Researcher: Which surface does this minibinder cover on Btr, an HTH-type transcriptional activator from Methylobacterium?

Target: MLERGGGGGALTSSQRVSVAPAHVRRAEEYIRAHLDSVLSLPHLAEKAGSSMRSLQEGFRQFRDSTISDFILAQRLDRWRALILASDPEAKVGDLALSVGLGHLGRAAAAYRDRFGEAPSQTLRQRRR

Starting binder: MSEVARRFARAAELARRDGIPELEAANRRLAAATGLSGEQQLGAVRSLFRRYIGRMSSENREAYREFAQVVQEKYDRELAAQ

Predicted complex (target, then binder):
């Protein structure tokens, strides 16, 4: 069985998740700050100061995720935060689009998968 | 004209009805533009929605959400072809 690891200073799997290479951290920071933008792989690699391949491998290795799945998770978390902070009259679909979720049906299915309820249920049950 | 161009033109008309001349003008420019990629169109739709959502009627917001889905699907197809 081949061990995973590079030269020098290798960290455990848990430590690699919490301490990622600079290019992965730069991409994550950029993603969180620009969720409503088009977050294409070439653009993210440029912002991270990395090749596309290196960035994809970094997310797989240190975040156990694709970049696309990471972006989706961030958008869903932000969508939920906006729903919880919204007026009673807010429309969940408007909030979805404002965080870059442009296909409401797919977004609602992903939201239910992640949070165990529909976005409309979160809206109805939110505090404030 | 293309489906995306028709939707920008419709968005311009709804912006006119809502009394948002800046949004109307932006949508008309984008309807007339040629050579835009799905990425550029998706970016424009999202940016305009974010900027003007607070002034849009509910009819305009709903049309814009449908429009955003059309452009999202175009972008996704273009991405898959690369």
């Amino acid at each position: 069985m081949l061990e995973r690891g590079g030269g020098g200073g290798a960290l455990t799997s848990s430590q690699r998740v919490s301490v990622a290479p600079a290019h992965v951290r730069r991409a994550e920071e950029y993603i969180r700050a620009h969720l409503d933008s088009v977050l294409s792989l070439p653009h993210l690699a440029e912002k991270a100061g990395s090749s596309m391949r290196s960035l994809q491998e970094g997310f797989r290795q240190f975040r156990d995720s694709t970049i696309s799945d990471f972006i989706l998770a961030q958008r869903l978390d932000r969508w939920r935060a906006l729903i919880l902070a919204s007026d009673p009259e807010a429309k969940v679909g408007d909030l979805a689009l404002s965080v870059g979720l442009g296909h409401l049906g797919r977004a609602a299915a992903a939201y239910r998968d992640r949070f165990g309820e529909a976005p409309s249920q979160t809206l109805r049950q939110r505090r404030r | 004209m293309s489906e995306v161009a028709r939707r920008f033109a419709r968005a311009a008309e709804l912006a006119r009805r809502d009394g948002i001349p800046e949004l109307e003008a932006a949508n008309r420019r984008l309807a007339a533009a040629t050579g835009l990629s799905g990425e550029q169109q998706l970016g424009a739709v999202r940016s305009l929605f974010r900027r003007y959502i607070g002034r849009m009627s509910s009819e305009n917001r709903e049309a814009y959400r449908e429009f955003a889905q059309v452009v999202q699907e175009k972008y996704d197809r273009e991405l898959a072809a690369q």

Modeller: Binder helices 3 and 4 cover the target's loop around Asp36 and Val38, a helical stretch with Asp94 and Leu97, and the segment from Gly100 to Arg106. Structures and outcomes alike come from a prediction model, with nothing measured in a lab. Each variant is compared with the template, the best design so far, and every mutation is in the binder.

Researcher: Tyr64, in helix 4, only grazes target Leu97. What would you expect p.Tyr64Leu to do to binding?

Modeller: Probably weaken it greatly. Leucine makes no steady contact, and binder Arg61 stops packing against target Asp94. So little contact hardly explains the drop; perhaps the ring supports the binder's own structure.

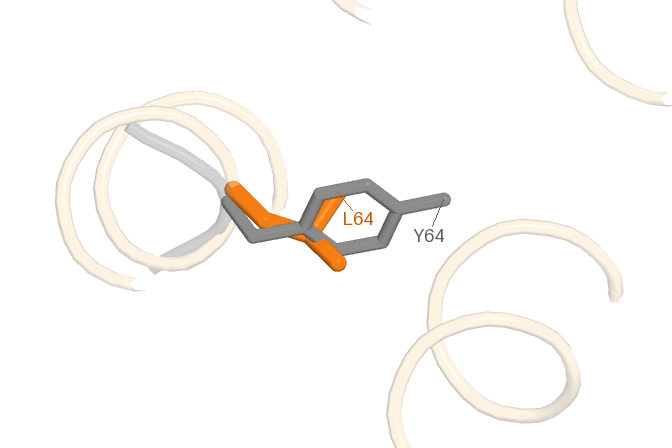
The site of p.Tyr64Leu, with the old side chain gray and the new orange; target residues, blue in these close-ups, are too distant to appear. Throughout, dashed lines are the polar contacts of just the one model drawn; the text counts only contacts that most of the models share.

Researcher: Arg46, in helix 3, hydrogen-bonds to the target backbone at Ser37 and Gly100, near target Arg75. Asp76, in helix 4, salt-bridges target Arg106. Does p.Arg46Met with p.Asp76Glu damage binding?

Modeller: It doesn't; predicted binding improves, and this becomes the template. Met46 packs against target Asp36, Ser37 and Gly100, Glu76 keeps the bridge, and binder Arg50 gains a hydrogen bond to Asp36's backbone. Removing charge repulsion may help, though neither mutation is isolated.

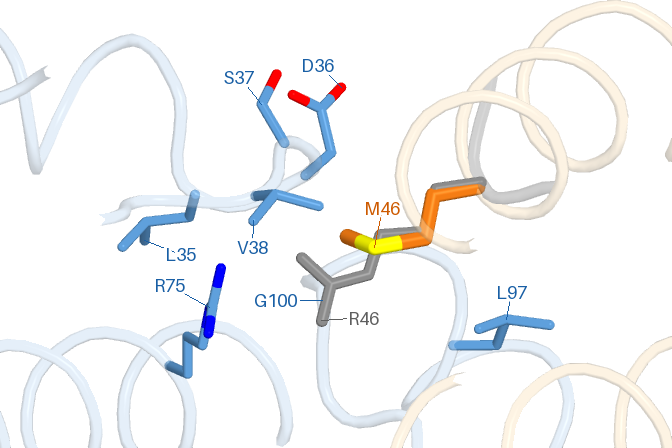
The p.Arg46Met site with target Asp36, Ser37, Arg75 and Gly100.

Researcher: Staying at that spot, p.Met46Phe binds about as well as the template. True or false?

Modeller: False; it is predicted to bind better and is carried forward. The ring lies against target Ser37, Val38, Leu97, Gly100 and Gly102. Glycines leave the backbone exposed, which probably suits a broad, flat side chain.

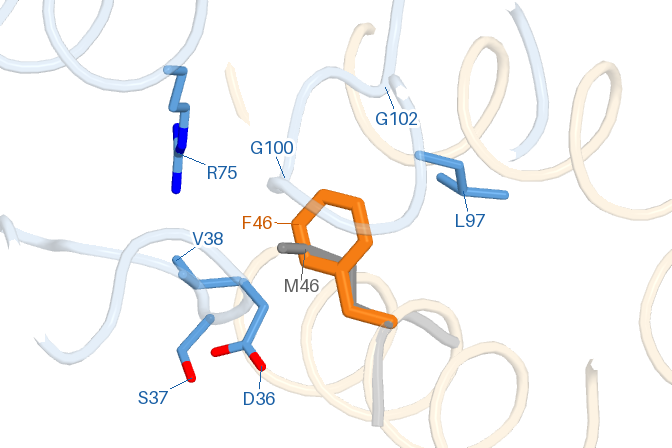
The p.Met46Phe site with target Ser37, Val38, Leu97, Gly100 and Gly102.

Researcher: Does p.Phe46Ser, replacing that ring, improve complementarity?

Modeller: No, modelled binding worsens sharply. Serine only brushes target Asp36 and Leu97, and binder Arg61 loses its packing on target Asp94. A small polar residue likely leaves the patch unfilled.

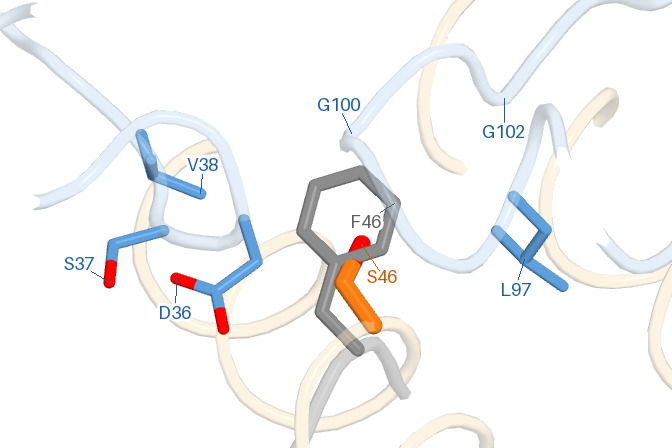
The p.Phe46Ser site with target Asp36, Val38 and Leu97.

Researcher: Glu39 in helix 3 and Tyr75 in helix 4 both touch target Val38, and Glu39 hydrogen-bonds to target Ser40. With p.Glu39Phe and p.Tyr75Gln, is the complex more or less stable?

Modeller: Much less stable, by prediction. Phe39 touches Val38 and Ser40 without the hydrogen bond, Gln75 has no lasting contact, and binder Phe46 leaves target Ser37. Losing either the bond or the tyrosine's cover over Val38 could be responsible.

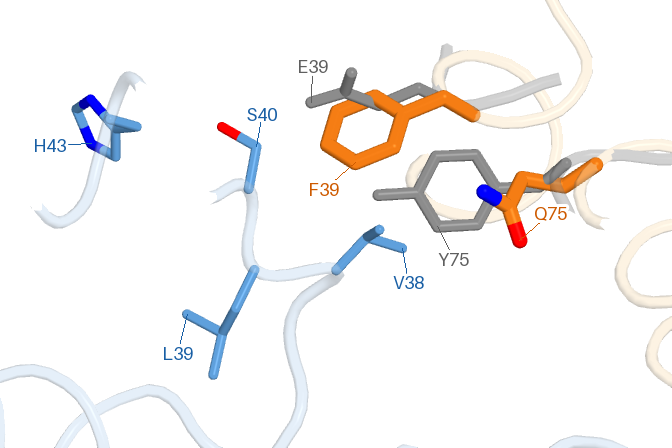
The p.Glu39Phe and p.Tyr75Gln sites with target Val38 and Ser40.

Researcher: Phe46 covers the glycine patch, and Phe49, also in helix 3, rests on target Asp94 and Leu97. What should p.Phe46Arg with p.Phe49Asn do?

Modeller: Probably weaken binding greatly. Arg46 regains its backbone hydrogen bonds but again sits near target Arg75. Asn49 touches only Leu97, and binder Arg50 loses its backbone bond to target Asp36. Repulsion and reduced nonpolar packing may both contribute.

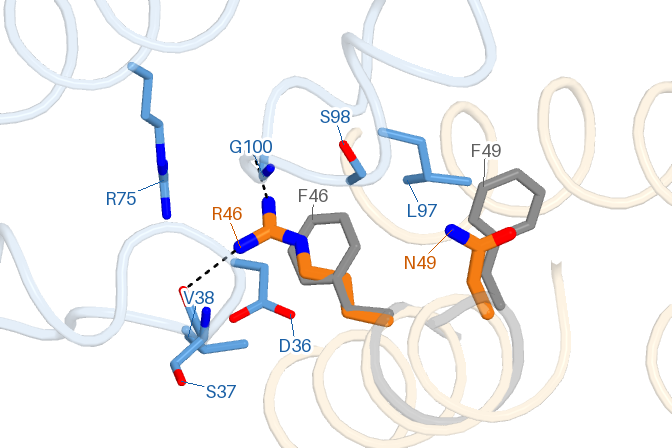
The p.Phe46Arg and p.Phe49Asn sites with target Ser37, Arg75, Leu97 and Gly100.

Researcher: Ser58, in helix 4, has no steady target contact. Does p.Ser58Glu harm binding?

Modeller: It doesn't; predicted binding holds level, and the template stays. Glutamate salt-bridges target Lys91 but approaches the like-charged Asp94, while binder Phe46 slips off target Ser37 and Leu97. Gains and losses may cancel.

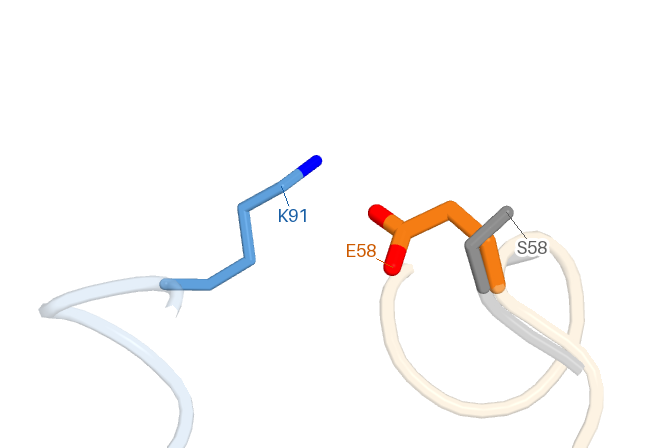
The p.Ser58Glu site with target Lys91.

Researcher: In helix 4, Gln72 touches target Gly102, and Tyr75 covers target Val38. A variant with p.Gln72Met and p.Tyr75Lys matches the template. True or false?

Modeller: False; it is predicted to bind worse. Met72 adds contact with target His103, but Lys75 scarcely reaches Val38. Binder Glu39 loses its bond to target Ser40, and Phe46 its contact with Ser37. Both variants replacing Tyr75 suffer, suggesting its ring matters, though each carries another mutation.

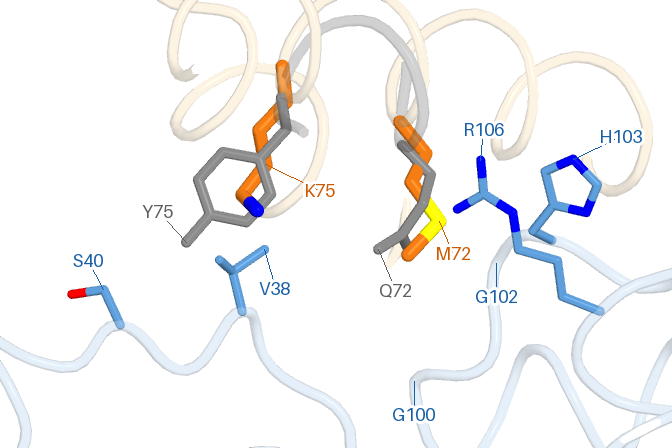
The p.Gln72Met and p.Tyr75Lys sites with target Val38, Gly102 and His103.

Researcher: Glu62, in helix 4, makes no lasting contact. Does p.Glu62Arg improve the fit?

Modeller: No, computed binding is essentially unchanged, so the template stands. Arginine finds no partner either, which probably explains why reversing the charge matters little.

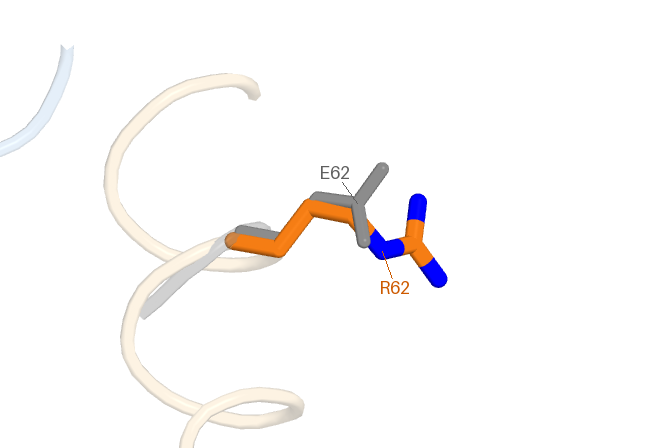
The p.Glu62Arg site, with no target residue close enough to draw.

Researcher: Ala26 in helix 2 and Ser47 in helix 3 also lack steady contacts. How stable is the complex with p.Ala26Glu and p.Ser47Glu?

Modeller: About equally stable in the model, and neither is kept. Neither glutamate engages the target. Binder Arg50 loses its backbone bond to target Asp36, so that bond seems dispensable.

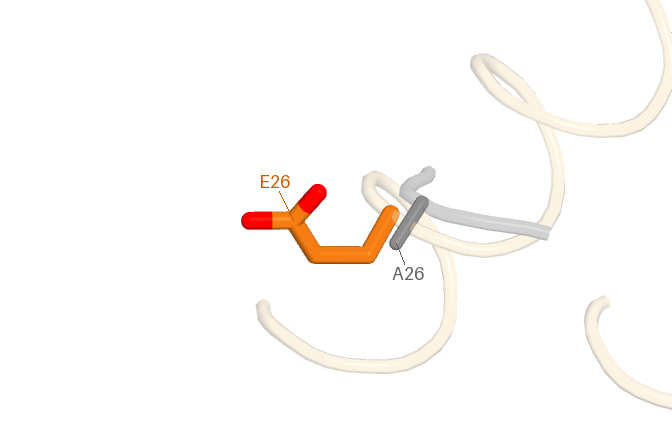
The p.Ala26Glu site, with no target residue near enough to show.

Researcher: Phe46 fills its patch, and Glu73, in helix 4, packs against and hydrogen-bonds to target His103. What do you expect from p.Phe46Leu with p.Glu73Asp?

Modeller: Probably no real change in binding; the template remains. Leucine still touches target Ser37, Leu97 and Gly100, apparently enough nonpolar cover. Asp73 trades His103 for a salt bridge with target Arg106, which may compensate.

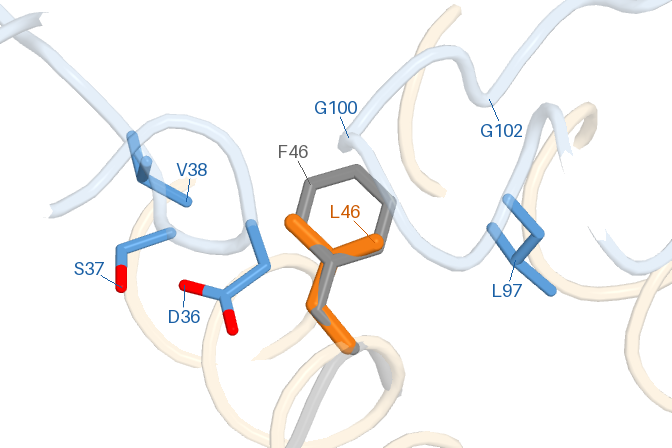
The p.Phe46Leu site with target Ser37, Leu97 and Gly100.

Researcher: Arg50, in helix 3, salt-bridges target Asp36, and Gln72 touches target Gly102. Does p.Arg50Trp with p.Gln72Ala damage binding?

Modeller: It does; predicted binding suffers badly. The model cannot place this binder confidently, so new contacts are unknown. Tryptophan cannot replace the charge pairing, one plausible cause.

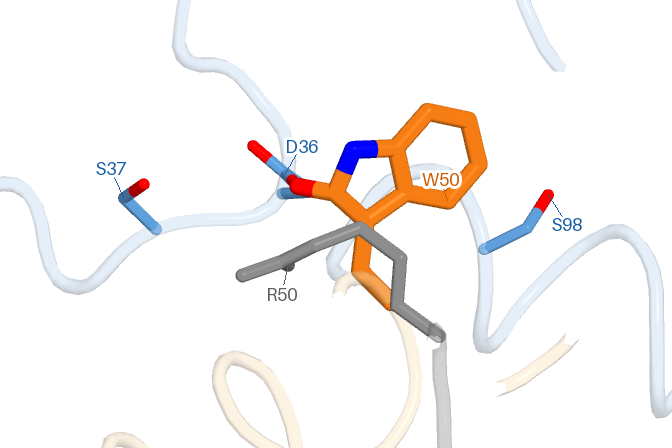
The p.Arg50Trp site with target Asp36, Ser37 and Ser98.

Researcher: Glu39 meets target Val38 and Ser40, while Phe49 meets target Asp94 and Leu97. Combining p.Glu39Tyr and p.Phe49Ile leaves binding about equal. True or false?

Modeller: False; predicted binding is far worse, with no reliable placement. Tyrosine may be too bulky there, or isoleucine may cover Leu97 poorly; the two cannot be separated.

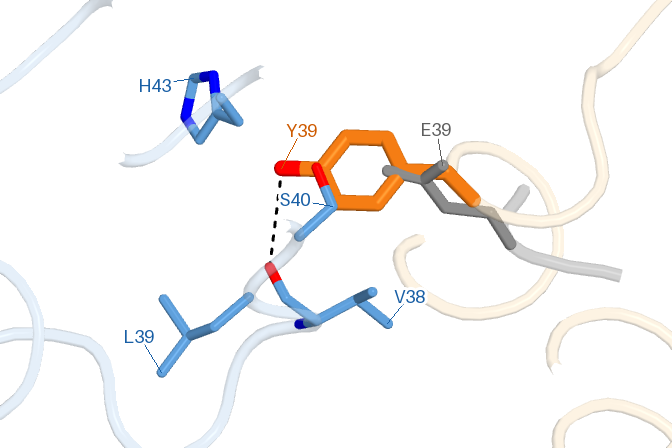
The p.Glu39Tyr site with target Val38 and Ser40.

Researcher: Arg65, in helix 4, touches target Gly93 and salt-bridges Asp94. Does p.Arg65Gln, with p.Phe46Leu at the glycine patch, improve complementarity?

Modeller: No, modelled binding is about the same, and the template is retained. Leu46 packs as it did earlier. Gln65 hydrogen-bonds to Gly93's backbone and touches target Leu97, so this salt bridge appears replaceable.

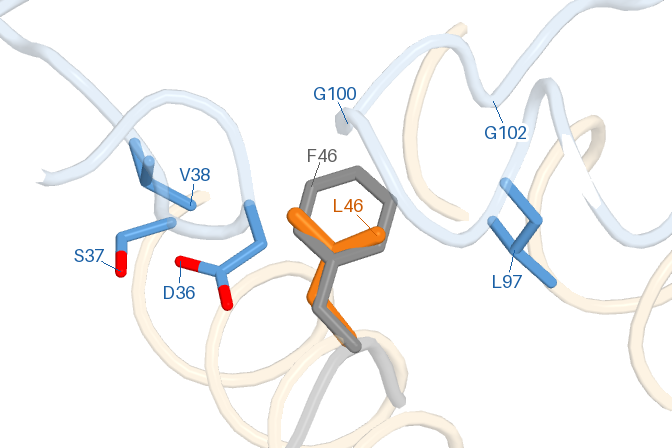
The p.Phe46Leu site with target Ser37, Val38, Leu97 and Gly100.

Researcher: Arg61 and Arg65, along helix 4, both salt-bridge target Asp94. Do p.Arg61Met and p.Arg65Leu make the complex more or less stable?

Modeller: Far less stable, as predicted, and the binder's position becomes uncertain. Asp94 probably needs a positive partner, which Arg61 could still supply in the glutamine variant.

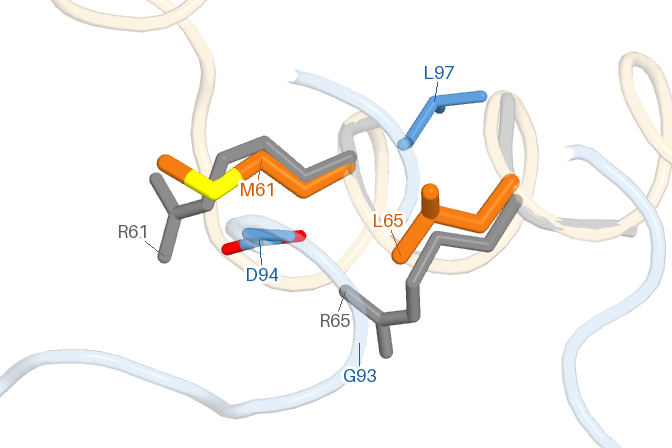
The p.Arg61Met and p.Arg65Leu variant laid onto the template's pose, with target Gly93, Asp94 and Leu97.

Researcher: Leu42 in helix 3 rests on target Val38, and Ala68 in helix 4 on target Leu97. What would p.Leu42Arg with p.Ala68Tyr do?

Modeller: Probably weaken binding severely; no dependable binding arrangement emerges. Charge against a valine, or a large ring where a methyl group fitted, could each disrupt packing.

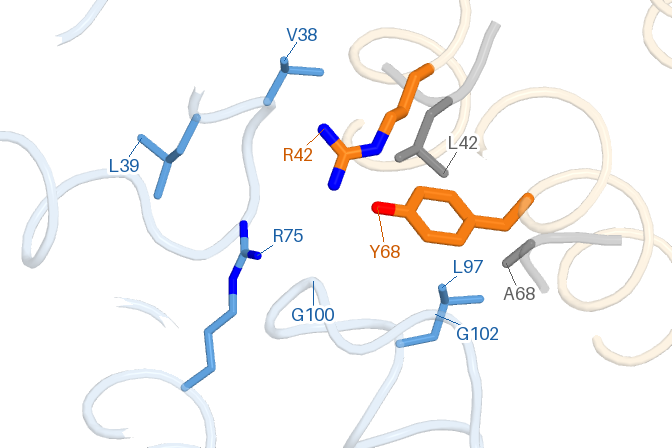
The p.Leu42Arg and p.Ala68Tyr sites with target Val38 and Leu97.

Researcher: Glu73 bonds to target His103, and Glu76 to target Arg106. Does p.Glu73Gln with p.Glu76Gln hurt binding?

Modeller: It does; computed binding falls. Gln73 just skims His103, Gln76 loses Arg106, and binder Phe46 leaves target Gly102. This edge seems to favor negative charge over similarly sized neutral amides.

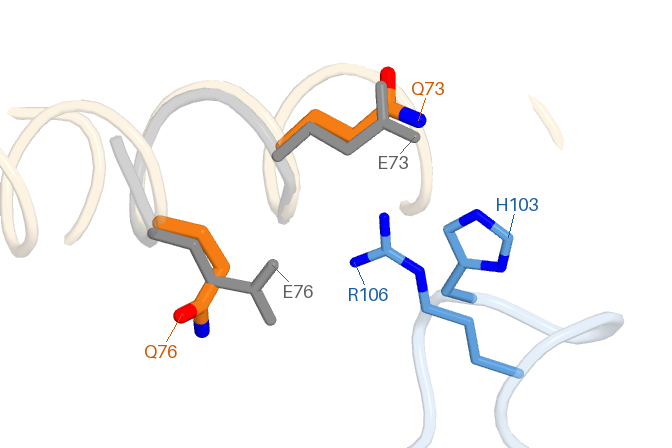
The p.Glu73Gln and p.Glu76Gln sites with target His103 and Arg106.

Researcher: Arg50 pairs with target Asp36, and Glu73 with target His103. The variant with p.Arg50Tyr and p.Glu73Ser equals the template. True or false?

Modeller: False; it is predicted to bind much worse. Tyr50 only grazes target Asp36 and Ser98, Ser73 hardly reaches His103, and binder Gln69 loses its hydrogen bond to His103. Weakened polar anchoring at both sites is the likely cause.

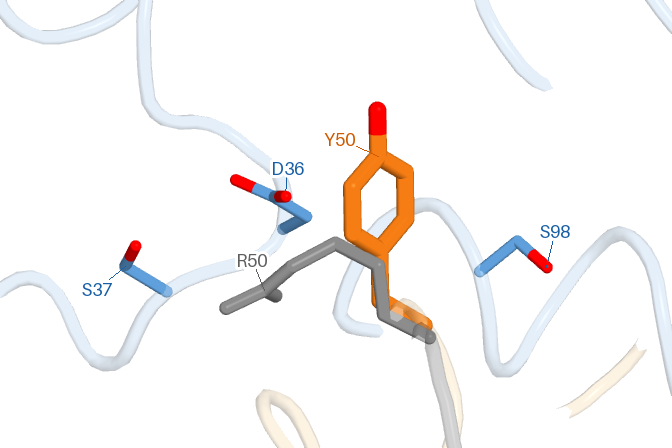
The p.Arg50Tyr site with target Asp36, Ser37 and Ser98.

Researcher: Which design comes out best overall?

Modeller: The one carrying p.Arg46Phe and p.Asp76Glu. It is predicted to bind better than the starting design, with a confidently modelled interface.

Final binder: MSEVARRFARAAELARRDGIPELEAANRRLAAATGLSGEQQLGAVFSLFRRYIGRMSSENREAYREFAQVVQEKYERELAAQ

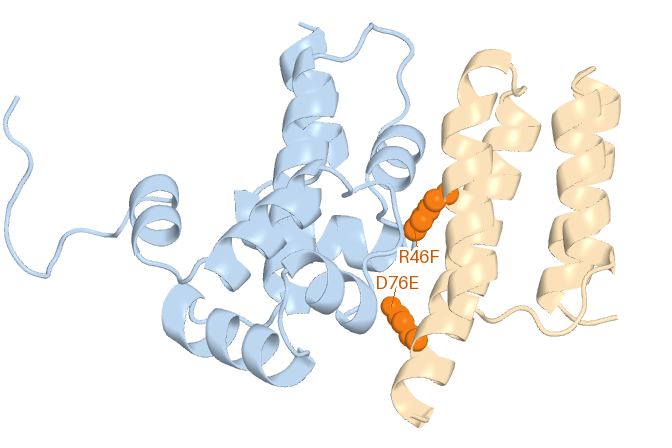
The final complex, with the target pale blue, the binder pale orange and side chains differing from the start as orange spheres.

Researcher: What does this target want from a binder?

Modeller: The predictions favor a sizeable nonpolar residue at binder position 46, against target Leu97 and Gly100. Phenylalanine beats methionine, and leucine does comparably in paired variants. They also favor keeping Tyr64 and, on evidence from paired mutations, Leu42 and Tyr75 over target Val38, and Phe49 and a small Ala68 against Leu97.

Around that core, they favor binder Arg50 facing target Asp36, Arg61 with arginine or glutamine at 65 near target Asp94, Glu39 by target Ser40, and acids at 73 and 76 toward target His103 and Arg106. Added charges at binder positions 26, 47, 58 and 62 bring no predicted gain. The predictions argue against serine or arginine at 46, aromatics at 39 or 50, and stripping away the partners of the target's charged residues.